The starting design is a 74-residue minibinder whose three helices lie against the core-binding domain of the tyrosine recombinase XerC from Anoxybacillus flavithermus.

Target sequence: ENVNFTLNLFIEYLQIEKNYSEYTIACYKHDIGEFFEFMEREQIKQLQQVSYSDVRLFLTELHQRKQSSRSIARKMSSLRSFYKFLL

Starting binder sequence: DDEDEAGGASRETRRELRRRRRRLRRYLRRNHPGSRERFRRMADEPGALADVLAAGAGTEDPDVVVARALAIPD

Here is the predicted structure of the unmutated complex.
């Protein structure tokens, strides 16, 4: 289960099923890619290993890097959509 | 008839994508018992955080908004 394979399928879903703009899709790619980098730093290798504490830590790191509340909210929404796609 | 698909993917392409998604979800469930429940929970948590953050964005001190989001019980 390669996280990049899963992301690519999600992106196809956004393009084909939801018909989202390329700009919107680029935002999803960036947001989820940033979360994957967080997972790597935390040595989390599988999507099902992510806990509520991990998501809260990710939020905290984004805030510490001075990302705005609006930007962080969008990234949390991107994660929600991604995990919902996997259901 | 062709214009009914105006700029979008064909019905067959959408059907294939949905089949690939079902296959992925089946694989995850089979190889990672409990993953469906875990993914369901994970879809809920970021949404709750996003709602609190969005409600306070641009009108409140970011430190206060983030603290409120992190106070949500899990």
């Amino acid at each position: 289960e390669n996280v990049n394979f899963t992301l690519n399928l999600f992106i196809e879903y956004l393009q084909i099923e939801k018909n989202y703009s390329e700009y919107t899709i680029a935002c999803y790619k960036h947001d989820i890619g940033e979360f994957f980098e967080f997972m790597e730093r935390e040595q989390i290798k599988q999507l099902q290993q992510v806990s509520y504490s991990d998501v809260r830590l990710f939020l905290t790191e984004l805030h510490q890097r001075k990302q705005s509340s609006r930007s962080i909210a969008r990234k949390m929404s991107s994660l929600r959509s991604f995990y919902k796609f996997l259901l | 008839d062709d214009e009914d698909e105006a700029g979008g993917a064909s019905r067959e392409t959408r059907r294939e994508l949905r089949r690939r998604r079902r296959r992925l979800r089946r694989y995850l469930r089979r190889n990672h018992p409990g993953s469906r429940e875990r993914f369901r929970r994970m879809a809920d948590e970021p949404g709750a955080l996003a709602d609190v953050l969005a409600a306070g964005a641009g009108t409140e001190d970011p430190d206060v908004v983030v603290a409120r989001a992190l106070a949500i019980p899990d």

The binder's first helix covers target L9, Y13 and I16 and forms salt bridges with target E12 and E17. Its second helix runs from target Q48 past Y83 and M76 to A73, and its third meets target R56, L59 and H63.

All structures and outcomes here are computed, not measured. Each trial edits the best binder so far, called the reference, and is compared with it. Edits carry forward only when a variant becomes the reference.

Trial 1. What comes of F to Y at position 39, E to A at 45, V to T at 66 and L to S at 70?

Prediction: The set is computed to be strongly unfavorable. Binder position 39 loses target L86, position 45 loses its salt bridge to target R56, and the polar T66 and S70 give up packing around target L59. Lost hydrophobic contact is a plausible cause, though no edit is isolated.

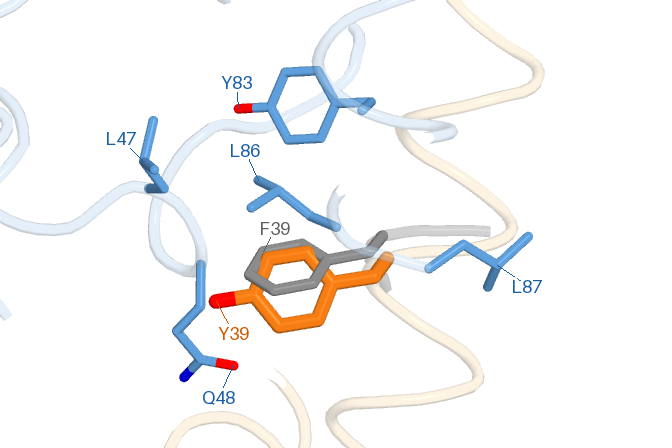
F to Y at position 39, with the old side chain gray, the new one orange, and target L47, Q48, Y83 and L86 blue. Each close-up shows one of several predicted models, with close polar atoms joined by dashes; only those that persist from model to model count as bonds in the text.

Trial 2. What does D to Q at position 74 do?

Prediction: Predicted binding is stronger, and this becomes the reference. The binder's end residue keeps target Y52 and also reaches target R56. A neutral amide may lie against the aromatic ring more comfortably than a carboxylate.

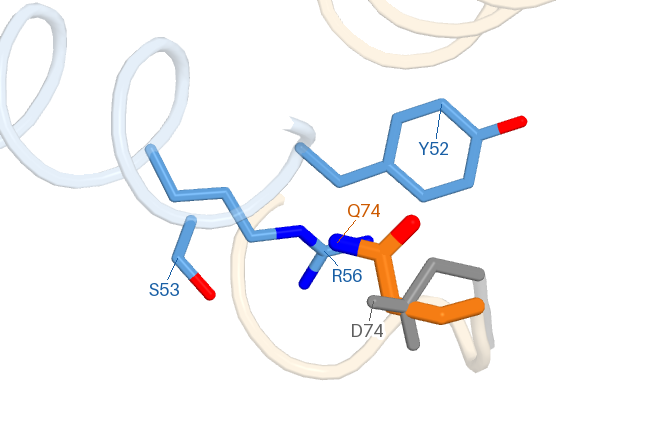
D to Q at position 74, beside target Y52, S53 and R56.

Trial 3. How about H to L at position 32, L to Y at 49, G to W at 58 and D to N at 63?

Prediction: Predicted binding is far weaker. Binder L32 cannot keep the hydrogen bond to target Q48, and binder N63 leaves target H63 for S69. Binder Y49 gains hydrogen bonds but abandons target M76, while the tryptophan finds no lasting partner. Any of these could contribute.

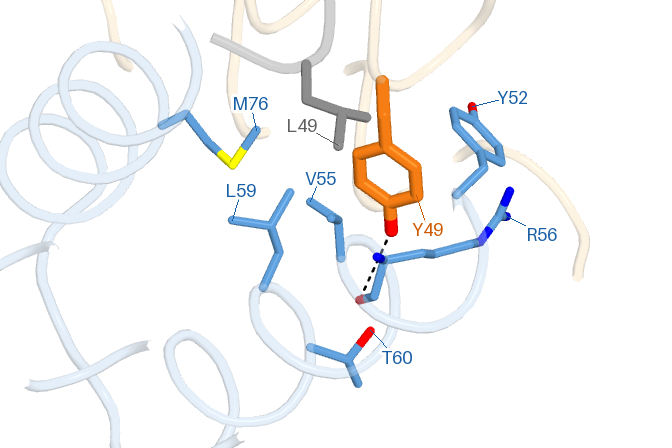
L to Y at position 49, among target Y52, R56, L59 and M76.

Trial 4. What follows from E to L at position 45?

Prediction: Predicted binding is about the same, so the reference stands. Leucine keeps this second-helix position against target Y52 and V55 without the salt bridge to target R56, suggesting that the charge pair is dispensable.

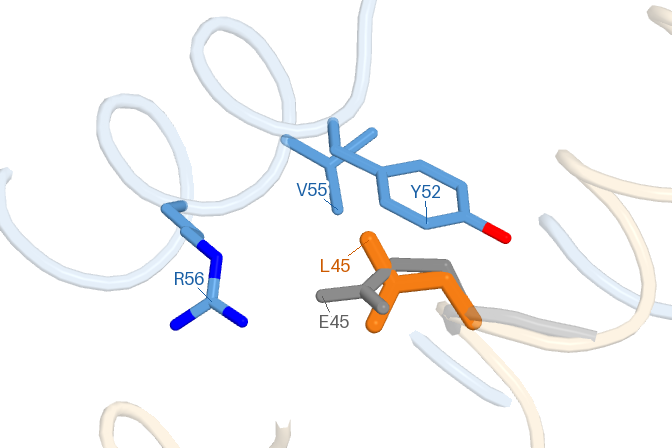
E to L at position 45, with target Y52, V55 and R56.

Trial 5. What happens with E to N at position 5, R to Y at 14 and F to Y at 39?

Prediction: The combination is computed to be unfavorable. Binder N5 reaches target Q15, binder Y14 engages target I16 and E17, and Y39 keeps the phenylalanine's partners. However, binder R18 loses its salt bridge to target E17 and binder M42 loses some packing, which may outweigh the gains.

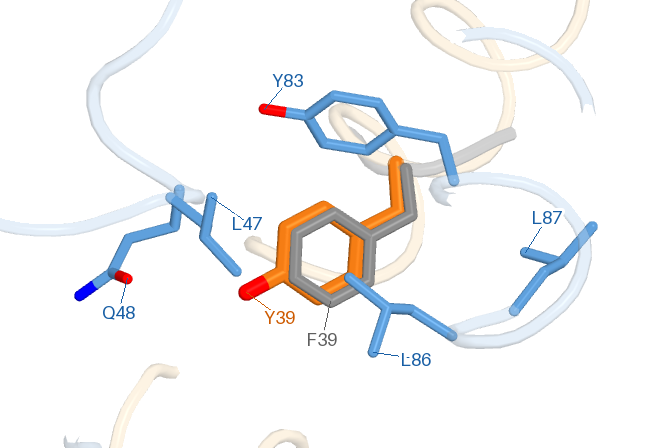
F to Y at position 39, near target L47, Q48, Y83 and L86.

Trial 6. How does S to K at position 35 fare?

Prediction: The edit is computed to be neutral and is not kept. Serine, early in the second helix, only grazes target Q48, and lysine makes no stable contact, so its charge apparently adds little.

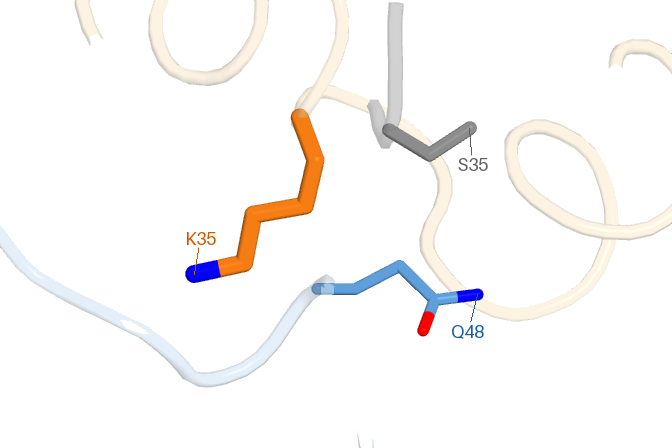
S to K at position 35, with target Q48.

Trial 7. What about H to E at position 32?

Prediction: Predicted binding hardly changes, and H32 stays. Glutamate in this binder loop still rests against target Q48 but lacks histidine's hydrogen bond to it, a bond that seems to matter little.

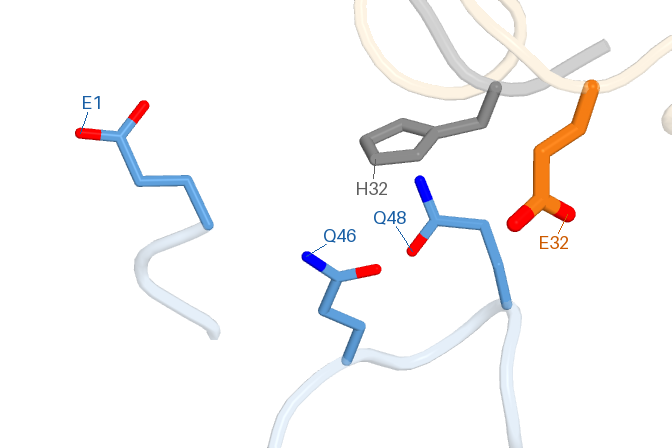
H to E at position 32, near target E1, Q46 and Q48.

Trial 8. What does S to Q at position 35 do?

Prediction: Predicted binding is slightly stronger, making this the reference. Glutamine settles against target Q48, which serine only brushes. Length alone seems insufficient, given the lysine result, so the neutral amide may matter.

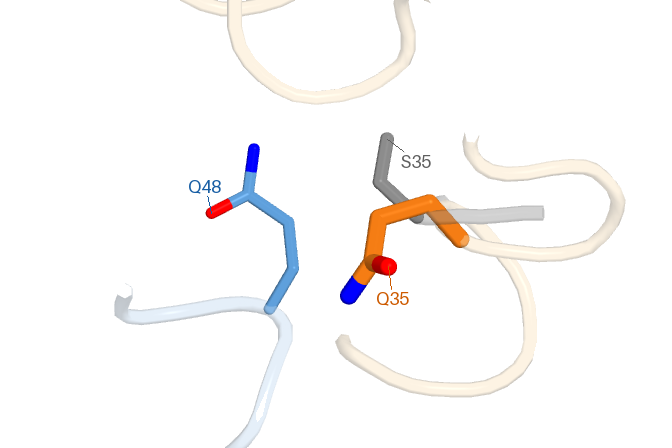
S to Q at position 35, with target Q48.

Trial 9. What comes of F to L at position 39, M to I at 42 and L to W at 53?

Prediction: The set is computed to be strongly unfavorable, and the binder can no longer be placed reliably. The original second-helix residues cover a surface from target L47 and Y83 to L59 and I72. The replacements are also hydrophobic, so shape may be the problem, but there are no dependable new contacts to show it.

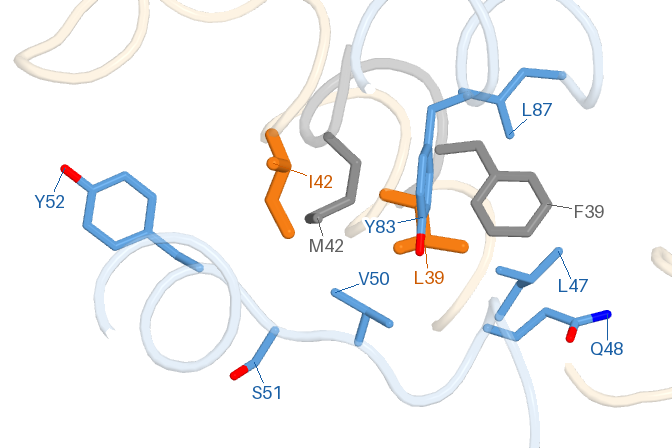
M to I at position 42 and F to L at 39, near target L47, V50, Y52 and Y83.

Trial 10. How does R to V at position 25 fare?

Prediction: Predicted binding is essentially unchanged, and R25 stays. Valine drops this first-helix position's hydrogen bond to the target L87 backbone but touches both L86 and L87 there, perhaps an even trade.

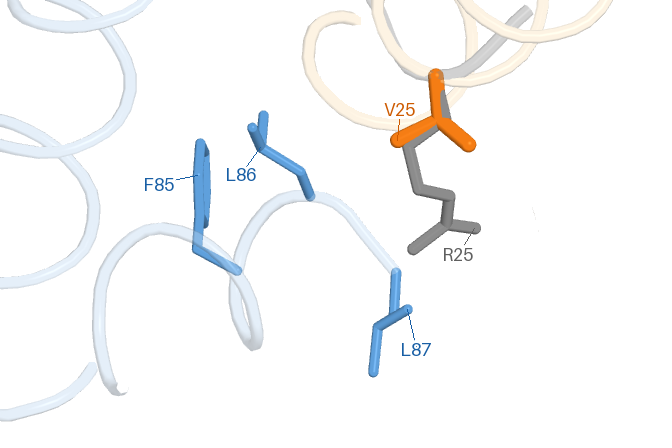
R to V at position 25, beside target F85, L86 and L87.

Trial 11. What follows from Q to R at position 74?

Prediction: Predicted binding is weaker. Arginine keeps target Y52 and adds a hydrogen bond to target S53, but brings its positive charge close to target R56. Repulsion probably outweighs the extra contact.

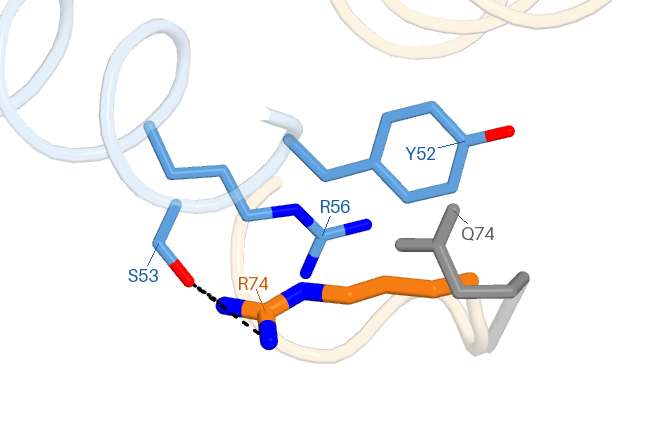
Q to R at position 74, with target Y52, S53 and R56.

Trial 12. What happens with L to R at position 24?

Prediction: The edit is computed to be roughly neutral and is dropped. Leucine lies on target F5, T6 and L9, whereas arginine meets target Y13 and F85 and pairs with E17. Binder L17 loses packing, so the first helix appears to shift into a comparable alternative position.

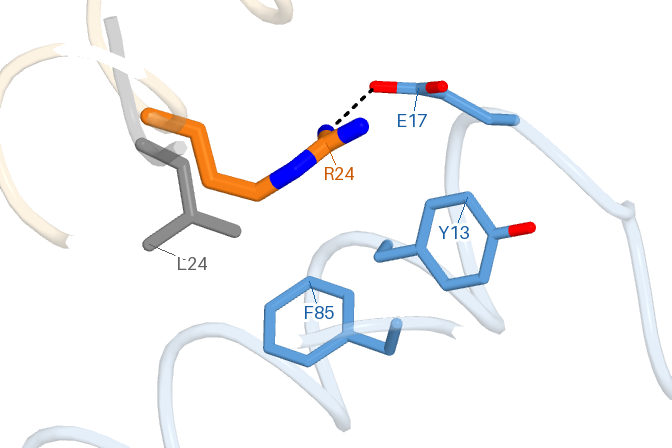
L to R at position 24, with the old binder overlaid on the new pose, near target Y13, E17 and F85.

Trial 13. How about Q to S at position 35, M to N at 42 and I to V at 72?

Prediction: The set is computed to be favorable, and all three edits enter the reference. Binder S35 still touches target Q48, and binder V72 keeps the backbone hydrogen bond to target R56. Binder N42 gives up target S51, Y52 and V55, retains Y83, and hydrogen bonds to the target V50 backbone. That is the clearest change, though this trial alone cannot assign credit.

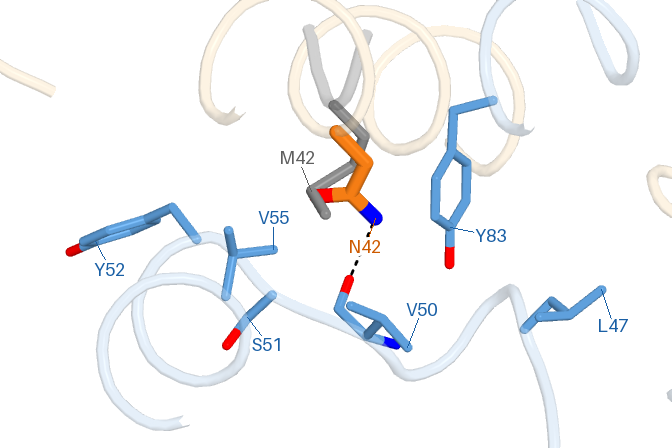
M to N at position 42, among target V50, S51, Y52, V55 and Y83.

Trial 14. What does D to P at position 61 do?

Prediction: Predicted binding is much weaker. Neither residue holds a contact with the target, so direct contacts do not explain this. Proline restricts the backbone and may distort the loop leading into the binder's third helix.

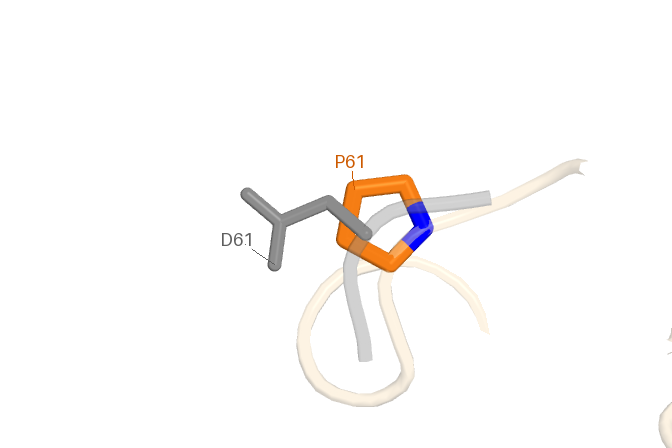
D to P at position 61, with no target residue near enough to draw.

Trial 15. What follows from N to M at position 42?

Prediction: This reversal is computed to be strongly unfavorable. Methionine regains target S51 and V55 but loses the hydrogen bond to the target V50 backbone. The single edit isolates the value of binder N42, and suggests that satisfying that backbone group is worth more than broader packing.

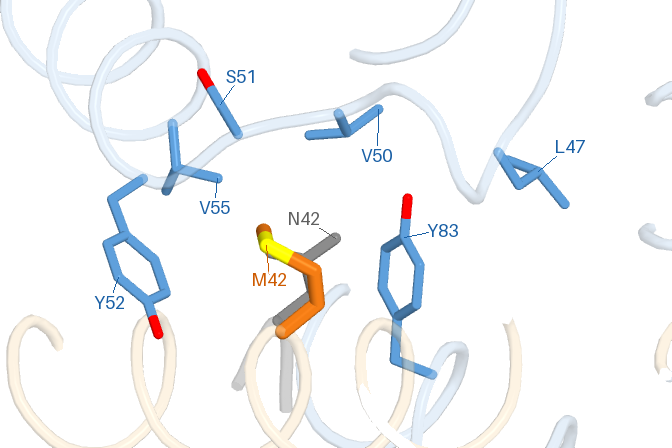
N to M at position 42, among target V50, S51, V55 and Y83.

Trial 16. What comes of R to W at position 21, D to S at 63, P to E at 73 and Q to V at 74?

Prediction: Predicted binding is far weaker. Binder W21 spreads beyond target F85 onto L9, E12, Y13 and E17, while binder L17 loses target L9. Binder S63 keeps the hydrogen bond to target H63, and binder E73 and V74 only skim target Y52. Crowding along the first helix or a looser tail could be responsible.

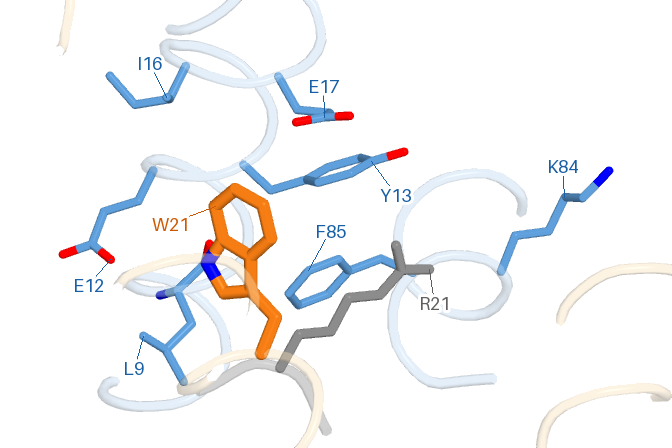
R to W at position 21, near target L9, E12, Y13, E17 and F85.

Trial 17. How does R to V at position 38 fare?

Prediction: The edit is computed to be unfavorable. Valine still touches target Q48 but cannot donate arginine's hydrogen bond to its backbone. That loss, or valine's poorer fit in a helix, may explain the result.

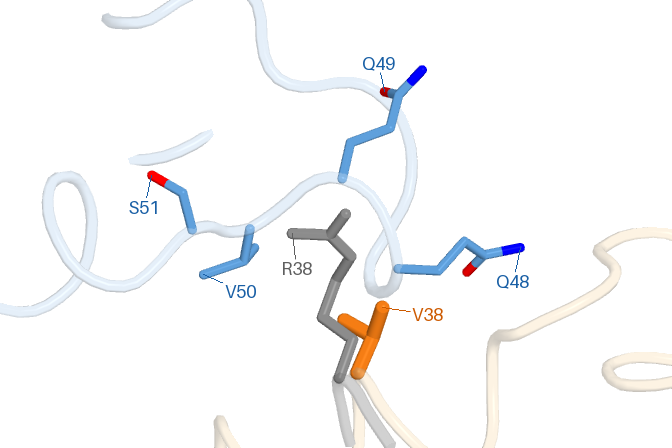
R to V at position 38, beside target Q48, Q49, V50 and S51.

Trial 18. What happens with P to F at position 46?

Prediction: Predicted binding is stronger, and F46 joins the reference. The ring keeps proline's contacts with target V55, M76, L79 and R80 and extends to target F35 and Y83. It likely fills this largely hydrophobic pocket better, and removing proline may also steady the second helix.

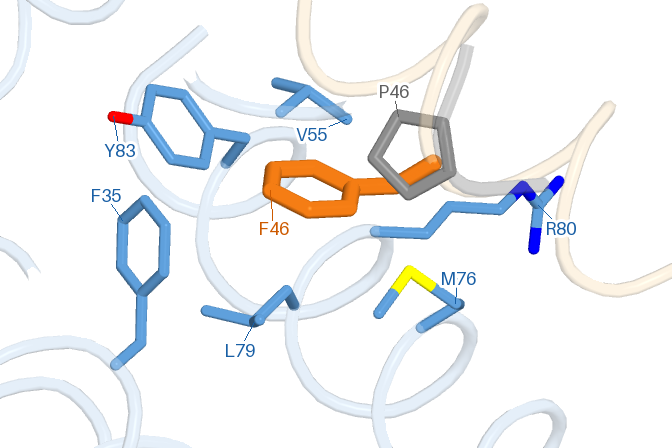
P to F at position 46, among target F35, V55, M76, L79, R80 and Y83.

Trial 19. How about R to T at position 21, Y to A at 27, E to A at 45 and L to M at 49?

Prediction: The set is computed to be slightly favorable and is kept. Binder T21, A27 and A45 still touch target F85, E1 and Y52, respectively, although the salt bridge to target R56 goes. Binder M49 keeps target L59 and exchanges M76 for Y52, V55 and R56. Its flexible chain may use room opened by alanine, but the edits' contributions cannot be separated.

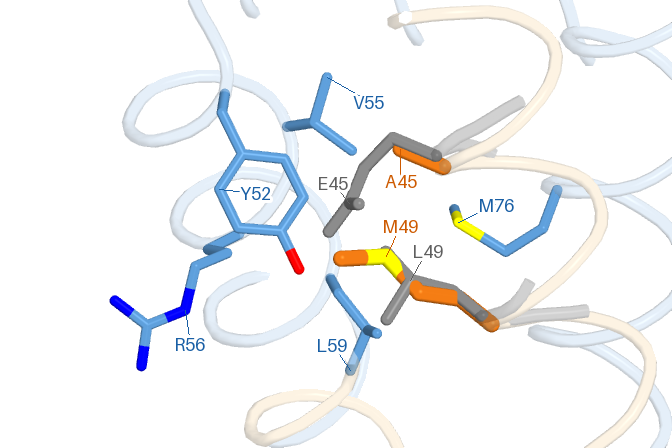
L to M at position 49 and E to A at 45, near target Y52, V55, R56, L59 and M76.

The design from trial 19 is the best overall, with a confidently modelled interface and far stronger predicted binding than the start. It differs by carrying T21, A27, N42, A45, F46, M49, V72 and Q74.

Final binder sequence: DDEDEAGGASRETRRELRRRTRRLRRALRRNHPGSRERFRRNADAFGAMADVLAAGAGTEDPDVVVARALAVPQ

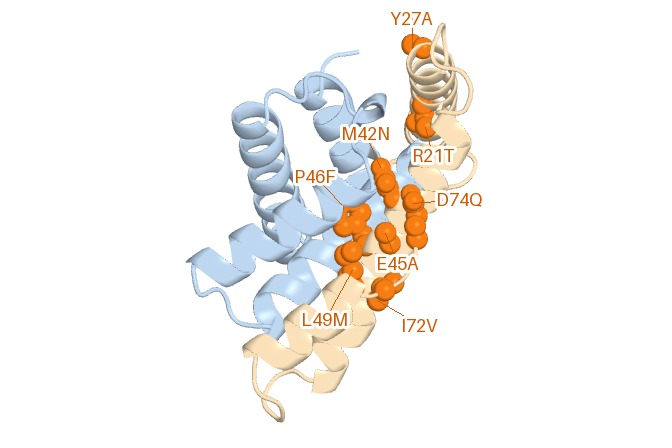
The whole final complex, with the target pale blue, the binder pale orange, and side chains that differ from the start as orange spheres.

The predictions favor a second helix that combines hydrophobic fit with hydrogen bonds to the target's backbone. Single edits support an aromatic ring at binder position 46, reaching toward target F35 and Y83, an asparagine at 42 for target V50, and an arginine at 38 for target Q48. They also support a neutral amide at binder position 74, near target Y52 and R56.

Binder F39, M49, L53, V66 and L70 extend the hydrophobic surface, though the evidence for them comes from combined edits. On the first helix, binder L17 and L24 cover target L9, while binder R18 and R20 pair with target glutamates. Binder positions 24, 25, 32, 35 and 45 tolerate the single substitutions tried.

The predictions disfavor arginine at binder position 74, methionine at 42, valine at 38 and proline in the loop at 61. Sets that reshape several hydrophobic interface residues, or make them polar, also fare poorly. A side chain that touches more of this target does not necessarily improve predicted binding: its charge, shape and hydrogen bonding have to suit the spot.